Biochemist: The target is the fucose operon FucU protein from Pseudomonadota: MLRNIDPLLGPELLSVLRAMGHGEDIAIVDRNYPAMSAGPQLIRQDAADGPRVLDAILSVLPLDKGAQTVTRMEVRDKPAEILPVMSDFISVAKAHAPHLEVDSLPPTEFKERASKAVAIVVTGETRVYGNMLIRKGTLPV

The starting antibody Fv, numbered sequentially along each chain, is: VH: QVQLVQSGAEVKKPGASVKVSCKAFGYTFTDSLIHWVRQAPGQGLEWVGWIIPKSGDTNYAQKFQGRVTMTRDTSISTAYMELSRLRSDDTAVYYCARRKVDDVYFDIWGQGTMVTVSS VL: DIQMTQSPSSVSASVGDRVTIACRASESITLVLNWYQQRPGKAPQLLIYAARILESGVPSRFSGSGSGTDFTLTINSLQPEDFATYYCQQHKSSRSTFGGGTKLEIK

Folding the sequences together gives this model.
């Protein structure tokens, strides 16, 4: 346990977040996401849901500016549909960055971009489409 | 500037239908959703449903299933809500409101349309 | 659908007072709770989103708090223009719902 560090931020996750450079991505994905075959380092947070893991990450990770900073996975063929898991993600992200514009990608494009992330954090999120990409910025933000 | 402008007040008899329009200005109509909310005199806000202007997909509150139809005409950036088989307790101000696709709140509201149902 | 309960239904207060309005959800809505202000004869206007974030142009005397099922709106140092009805709204589900409203009357 560290002072002022969310307990969900274990040594492996903290190491990745600290090492990330400006403009690099980290993915936060639901329990069913094909993370093992995706390519990037896999970090497991099986006991916490996606929005809770996002909140922990954003407590220390500065967001980039501009487009594609926080990106949700779209419902297949329904880009404007916002499911409850997405509502949770969006509210958490905006609580950390009130002026943020959240973006979206179709599932195939999301997975392609996630395959180039520095890590994929697999959560205990059971709701479908519970997937988010986060792009690191710089301090001060 | 971003705004939603609604059609004028309507007076209807029980059993009739009403169609309220909501015209969008200052933003790309197909990049957002339109929600409809009504308010009976002296009462609170009641969600009626939404339409996705890009696809035409809709979602209605259970209370209004079978009586409400939401449509749009993207060529004139206008959403419509039609309520049929009107009864006196449908007397209300009907609002349209914008929700950006990736937001979870209504950032712009129309001025409201008073619909009065009386015999 | 998720039920939203506001209390009190009305409150009378004096200019300069601190007023707190409560909103409770029938199930957890995490932070997906918004507050709207409706002045007499006007359309509602967004005041607070994500439970605690003030919309642009909203005075700092307004604040929101809470998560899960229990939320509050606080107005510090009440002003005459704050005479209005306040509504909470959940948008965790695509089928959004509103609280019953709280009418704030200034003495």
């Amino acid at each position: 346990m560290l002072r002022n560090i969310d307990p969900l931020l274990g040594p492996e996750l903290l190491s990745v977040l600290r090492a990330m450079g400006h403009g690099e991505d980290i993915a936060i994905v639901d329990r069913n996401y094909p993370a093992m075959s995706a390519g990037p380092q896999l970090i497991r947070q099986d006991a916490a849901d996606g929005p809770r893991v996002l909140d922990a990450i954003l407590s220390v990770l500065p967001l980039d500016k501009g487009a594609q900073t926080v990106t949700r996975m779209e419902v297949r063929d329904k880009p404007a549909e916002i499911l409850p898991v997405m509502s949770d993600f969006i509210s958490v992200a905006k609580a950390h960055a009130p002026h943020l514009e959240v973006d979206s990608l179709p599932p195939t494009e999301f997975k392609e971009r996630a395959s180039k992330a520095v890590a994929i954090v697999v959560t205990g999120e059971t709701r479908v489409y519970g997937n988010m990409l986060i792009r690191k910025g710089t301090l001060p933000v | 500037q971003v705004q939603l402008v609604q059609s004028g007040a309507e007076v209807k008899k029980p059993g009739a239908s009403v169609k309220v329009s909501c015209k969008a200005f200052g933003y790309t109509f197909t990049d957002s959703l339109i929600h409809w909310v009504r308010q009976a005199p002296g009462q609170g806000l009641e969600w009626v449903g939404w339409i996705i202007p890009k696809s035409g997909d809709t979602n209605y509150a259970q209370k209004f299933q079978g009586r409400v139809t939401m449509t749009r005409d993207t060529s004139i950036s206008t959403a419509y809500m039609e309520l049929s088989r009107l009864r006196s307790d449908d007397t209300a101000v009907y609002y349209c409101a914008r929700r950006k696709v990736d937001d979870v709140y209504f950032d712009i509201w129309g001025q409201g349309t008073m619909v009065t149902v009386s015999s | 659908d998720i039920q939203m309960t506001q209390s009190p239904s009305s409150v009378s207060a004096s200019v300069g007072d601190r007023v707190t309005i409560a909103c409770r959800a029938s199930e957890s809505i995490t932070l997906v709770l918004n507050w709207y202000q409706q002045r007499p004869g006007k359309a509602p206007q967004l005041l607070i989103y994500a439970a605690r974030i003030l919309e642009s142009g909203v005075p700092s005397r307004f604040s929101g708090s809470g998560s899960g099922t229990d939320f509050t709106l606080t107005i510090n140092s009440l002003q005459p223009e704050d005479f209005a009805t306040y509504y909470c709204q959940q948008h965790k589900s695509s089928r959004s719902t509103f609280g019953g409203g709280t009418k704030l009357e200034i003495k």

Structural biologist: All structures and binding outcomes here are computer predictions from a model's assessment of the interface, not measurements.

Biochemist: The first step is L:L31→F, in the light chain's CDR-L1, where leucine only grazes the target's S91. What happens?

Structural biologist: It ranks lower than the start. The variant has no reliable placement on the target, so its contacts are unknown. The rigid ring may need more room than leucine does.

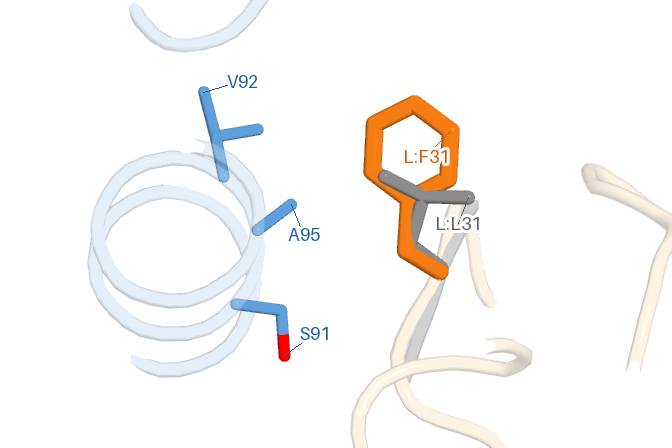
L:L31→F is overlaid on the earlier pose, with the old side chain gray, the new one orange and target residues S91, V92 and A95 blue. These views use one predicted model apiece and draw its polar contacts as dashes; the discussion ignores those that don't recur across predictions.

Biochemist: In the heavy chain's CDR-H1, H:L33 brushes the target's A80. What about H:L33→D?

Structural biologist: That ranks lower, with no dependable pose. A carboxylate is costly to strip of water, and a nearby alanine probably offers nothing in return.

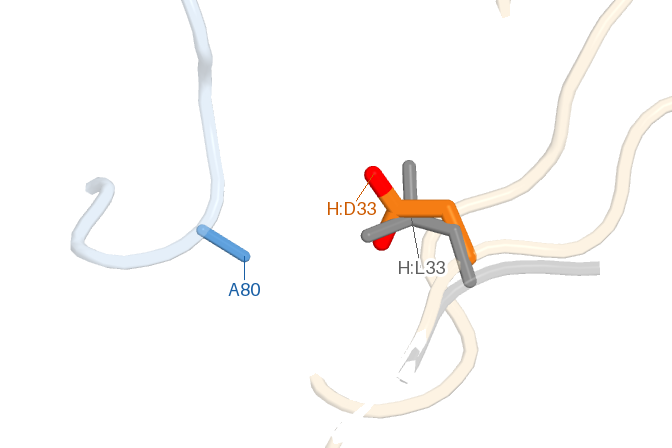
H:L33→D is shown with target residue A80.

Biochemist: H:Y105→D replaces a CDR-H3 tyrosine lying against the target's K94. How does it fare?

Structural biologist: The design ranks lower, and its position is uncertain. Aspartate could in principle pair with lysine, but it may be too short to meet K94 as tyrosine does.

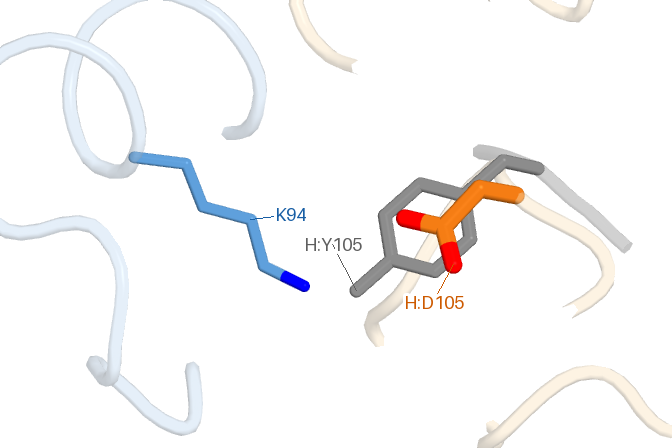
H:Y105→D appears beside target residue K94.

Biochemist: Next is L:K92→Y in CDR-L3. On the target, this lysine rests against P84 and D88, forms a salt bridge with D88 and sits near the similarly charged R127. Its backbone hydrogen-bonds to S87.

Structural biologist: Tyrosine ranks lower and yields no trustworthy pose. Losing the salt bridge plausibly costs more than easing the repulsion from R127 gains.

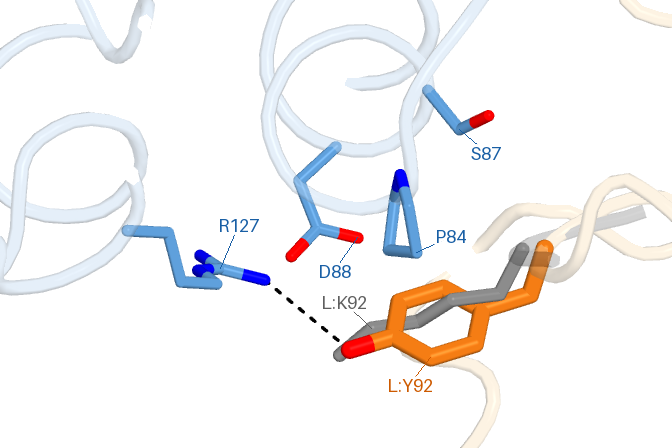
L:K92→Y is shown among target residues P84, S87, D88 and R127.

Biochemist: And H:D102→Y? This CDR-H3 aspartate forms a salt bridge with the target's R72 and touches its V102.

Structural biologist: It ranks lower, without a settled placement. The mutation removes the charge pairing, and the ring may be too bulky for the site.

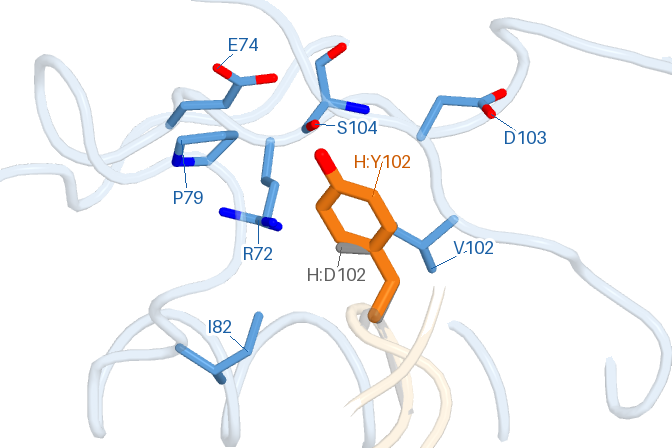
H:D102→Y is overlaid on the earlier pose with target residues including R72, V102 and D103.

Biochemist: L:A50 in CDR-L2 sits against the target's S91. What does L:A50→S do?

Structural biologist: The variant ranks lower, so the start remains the current lead. With no reliable pose, I can only suggest that this close contact suits a plain methyl better than a hydroxyl needing a partner.

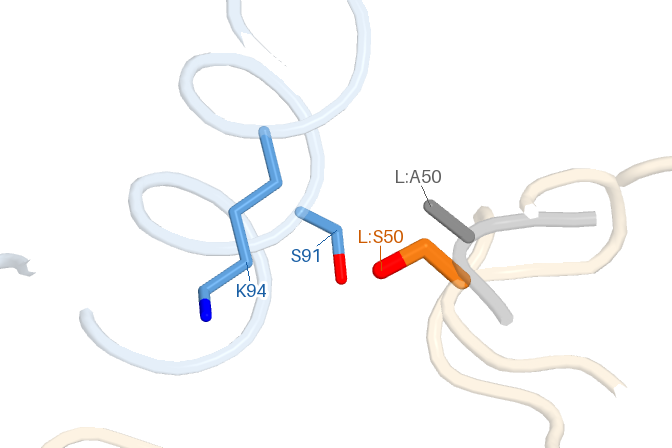
L:A50→S appears with target residues S91 and K94.

Biochemist: H:I52→V shortens a CDR-H2 side chain that touches the target's A80. Where does that land?

Structural biologist: It ranks far higher and becomes the current lead. Valine still touches A80, so the contacts don't explain the size of the gain. Perhaps having one carbon fewer lets the surrounding loops settle better.

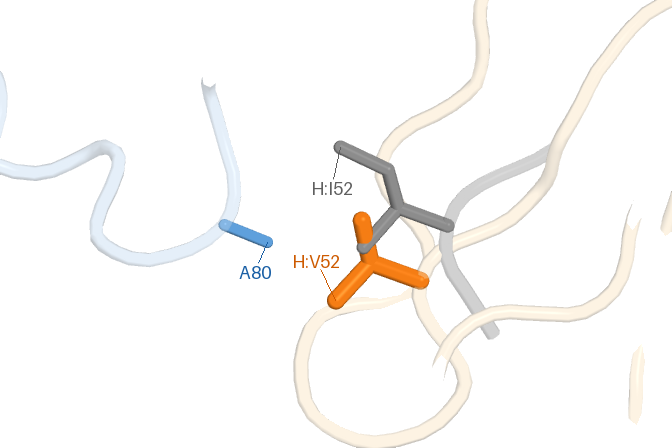
H:I52→V is shown beside target residue A80.

Biochemist: The next step combines H:R99→K and H:D102→S in CDR-H3 with L:S94→T in CDR-L3. In the current lead, H:R99 skims the target's A80 and I82, and L:S94 its E81 and I82. H:D102 pairs with the target's R72 and touches its V102 and D103.

Structural biologist: Together they rank far lower, and the variant cannot be placed with confidence. Losing the R72 salt bridge may contribute, but no single mutation can take the blame.

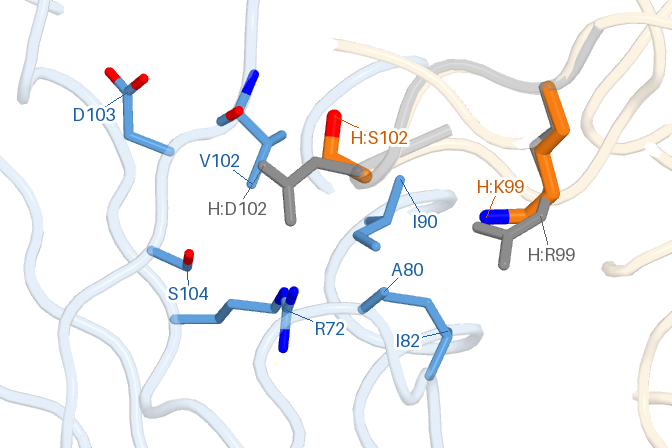
H:D102→S and H:R99→K are overlaid on the earlier pose with target residues including R72, A80, I82 and V102.

Biochemist: What about H:R99→I alone, given that arginine's light contact with the target's A80 and I82?

Structural biologist: It also ranks far lower, with no dependable pose. Such faint contacts don't account for that. Arginine may support the shape of CDR-H3, which would fit the preceding step too.

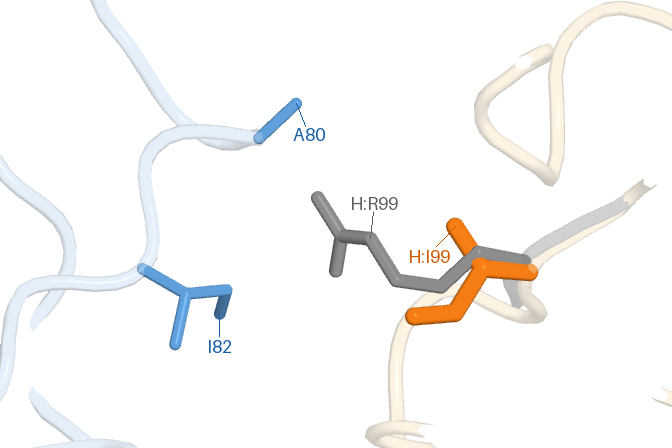
H:R99→I is overlaid on the earlier pose with target residues A80 and I82.

Biochemist: L:I53 in CDR-L2 lies against the target's K94, A95 and P98. How does L:I53→A compare?

Structural biologist: It ranks higher and is carried forward. Alanine keeps only the P98 contact, but L:A50 now reaches the target's K94 and A95, and L:L31 meets its V92. Less bulk seems to let neighboring residues move closer.

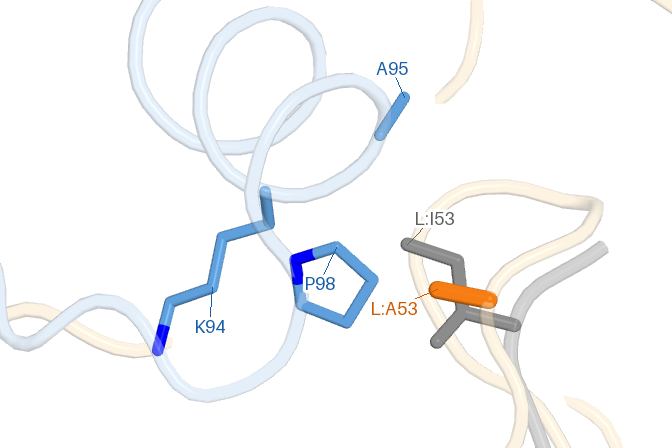
L:I53→A appears with target residues K94, A95 and P98.

Biochemist: Now H:D102→N, L:Y49→F and L:S94→T come together. The aspartate pairs with the target's R72 and touches its V102 and D103. The framework tyrosine rests on the target's K94, and the serine has no steady contact.

Structural biologist: This combination ranks higher and becomes the current lead. H:N102 hydrogen-bonds to the target's R72 and to the backbone of its V102, while still resting against that valine. L:F49 touches K94 and P98, and L:T94 meets the target's I82. The new hydrogen bonds and nonpolar contacts could both help, but their shares can't be separated.

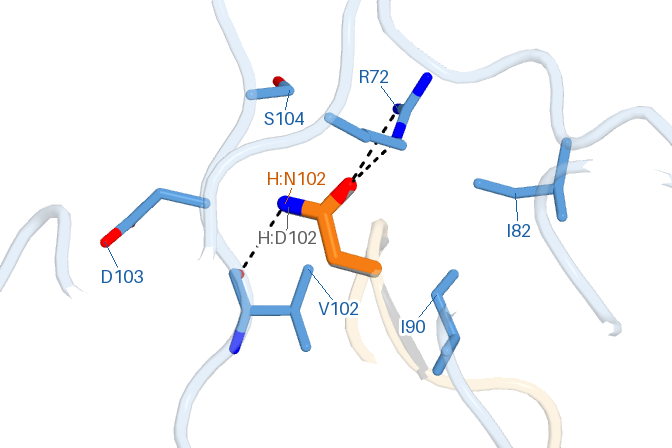
H:D102→N is shown with target residues including R72, V102 and D103.

Biochemist: H:V104 in CDR-H3 nestles against the target's S87 and I90. What comes of H:V104→F?

Structural biologist: Phenylalanine ranks lower. It touches the target's I90 and S91, and L:L31 gains contact with S91, but L:A50 loses K94 and A95. The larger ring probably shifts how the light chain sits.

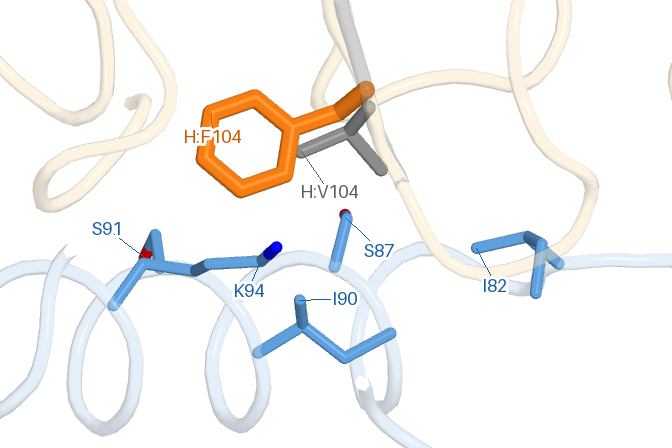
H:V104→F appears among target residues I82, S87, I90, S91 and K94.

Biochemist: H:N102→G removes the side chain that hydrogen-bonds to the target's R72 and V102. What is the result?

Structural biologist: The design ranks far lower. Glycine makes only glancing contact with the target's I90, K94 and V102. The missing hydrogen bonds are a likely cause, and the loop may also become floppier.

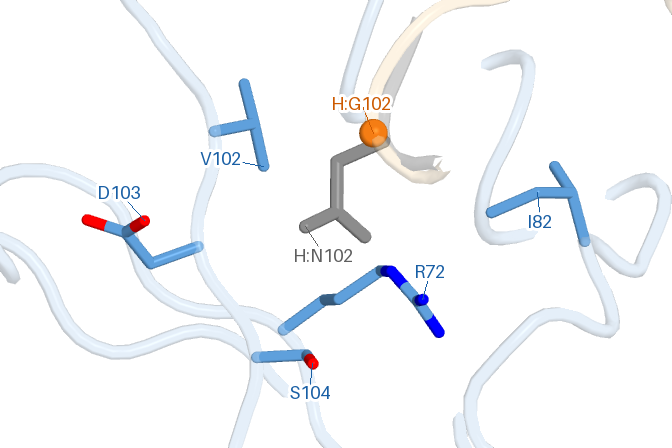
H:N102→G is shown with target residues R72, I82, V102, D103 and S104.

Biochemist: And H:N102→Y, replacing that same link to the target's R72 and V102?

Structural biologist: That ranks far lower too, leaving the pose unresolved. Tyrosine has now fallen behind both aspartate and asparagine, suggesting that the site prefers a compact polar group.

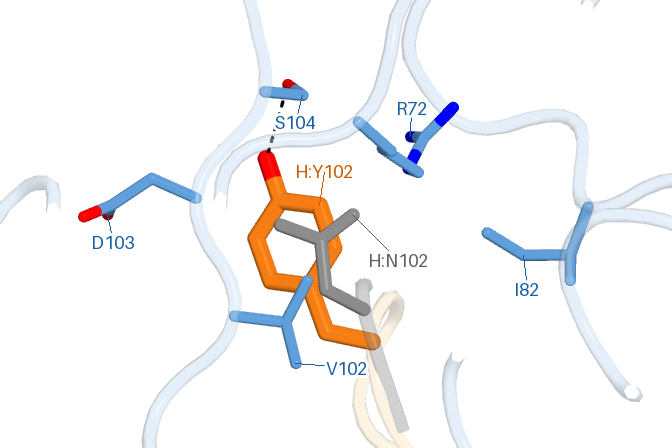
H:N102→Y appears with target residues R72, I82, V102, D103 and S104.

Biochemist: In the current lead, H:Y105 hydrogen-bonds to the target's K94. How does H:Y105→R do?

Structural biologist: It ranks lower. The hydrogen bond is gone, and arginine puts a positive charge near K94, where repulsion is likely. Since aspartate also ranks lower here, tyrosine's shape probably matters beyond charge alone.

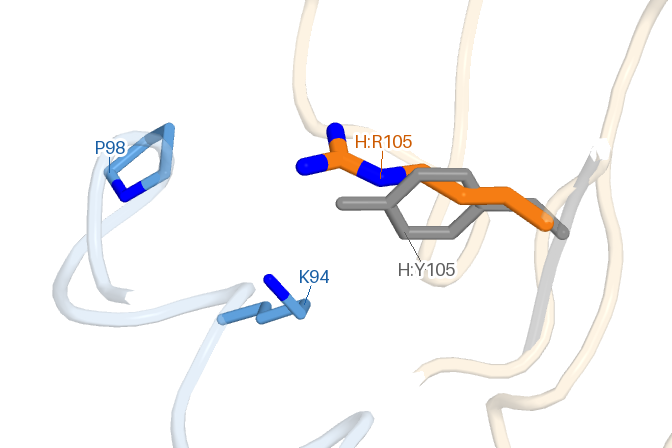
H:Y105→R is shown beside target residues K94 and P98.

Biochemist: Consider H:N102→T, L:V32→T and L:K92→F together. The asparagine bonds to the target's R72 and V102, and the CDR-L1 valine touches its S87. The lysine, near the target's R127, contacts P84 and S87 and pairs with D88.

Structural biologist: They rank far lower, with no reliable placement. Threonine may lack asparagine's reach, a nonpolar contact turns polar, and phenylalanine cannot form the salt bridge. Any of these could contribute.

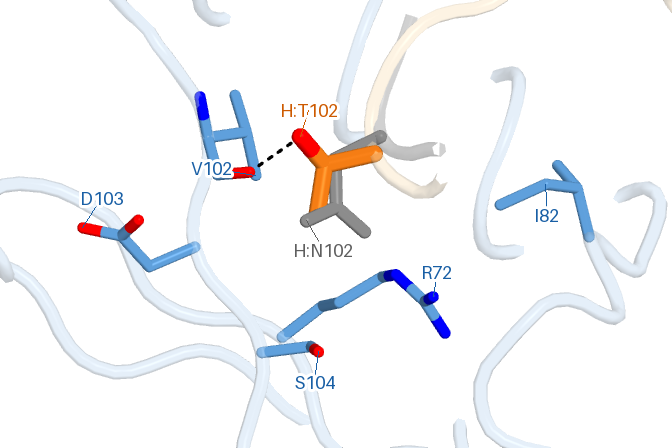
H:N102→T is shown among target residues R72, I82, V102, D103 and S104.

Biochemist: Which design is best overall?

Structural biologist: The one carrying H:I52→V, H:D102→N, L:Y49→F, L:I53→A and L:S94→T. It ranks far higher than the start, and its interface is predicted with confidence: VH: QVQLVQSGAEVKKPGASVKVSCKAFGYTFTDSLIHWVRQAPGQGLEWVGWIVPKSGDTNYAQKFQGRVTMTRDTSISTAYMELSRLRSDDTAVYYCARRKVNDVYFDIWGQGTMVTVSS VL: DIQMTQSPSSVSASVGDRVTIACRASESITLVLNWYQQRPGKAPQLLIFAARALESGVPSRFSGSGSGTDFTLTINSLQPEDFATYYCQQHKSTRSTFGGGTKLEIK

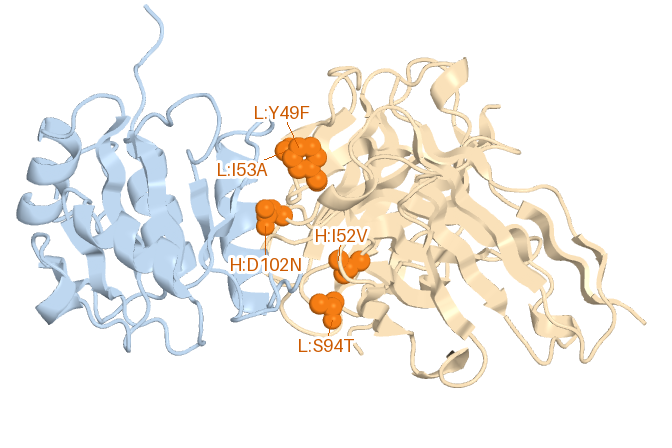
The whole complex shows the target in pale blue and the binder in pale orange, with side chains that differ from the start as orange spheres.

Biochemist: So what does this target want from a binder?

Structural biologist: The predictions favor matching its exposed charges, with H:K100 pairing with the target's E101, H:D103 with its K94 and L:K92 with its D88. They also favor a compact polar side chain facing the target's R72 and V102 backbone, as H:N102 provides. Further hydrogen bonds link H:Y105 to K94, L:T30 to D88, and the backbones of L:H91 and L:K92 to the target's S87.

Around these, modest nonpolar side chains do well. H:V52 and H:V101 meet the target's A80, H:V104 its S87 and I90, and L:A50 and L:A53 its surface from S91 to P98, alongside the ring of L:F49.

The predictions favor keeping H:R99 despite its faint contacts. They disfavor aromatic rings at L:31, L:92, H:102 and H:104, glycine at H:102, added polarity at H:33 and L:50, and either charge in place of H:Y105.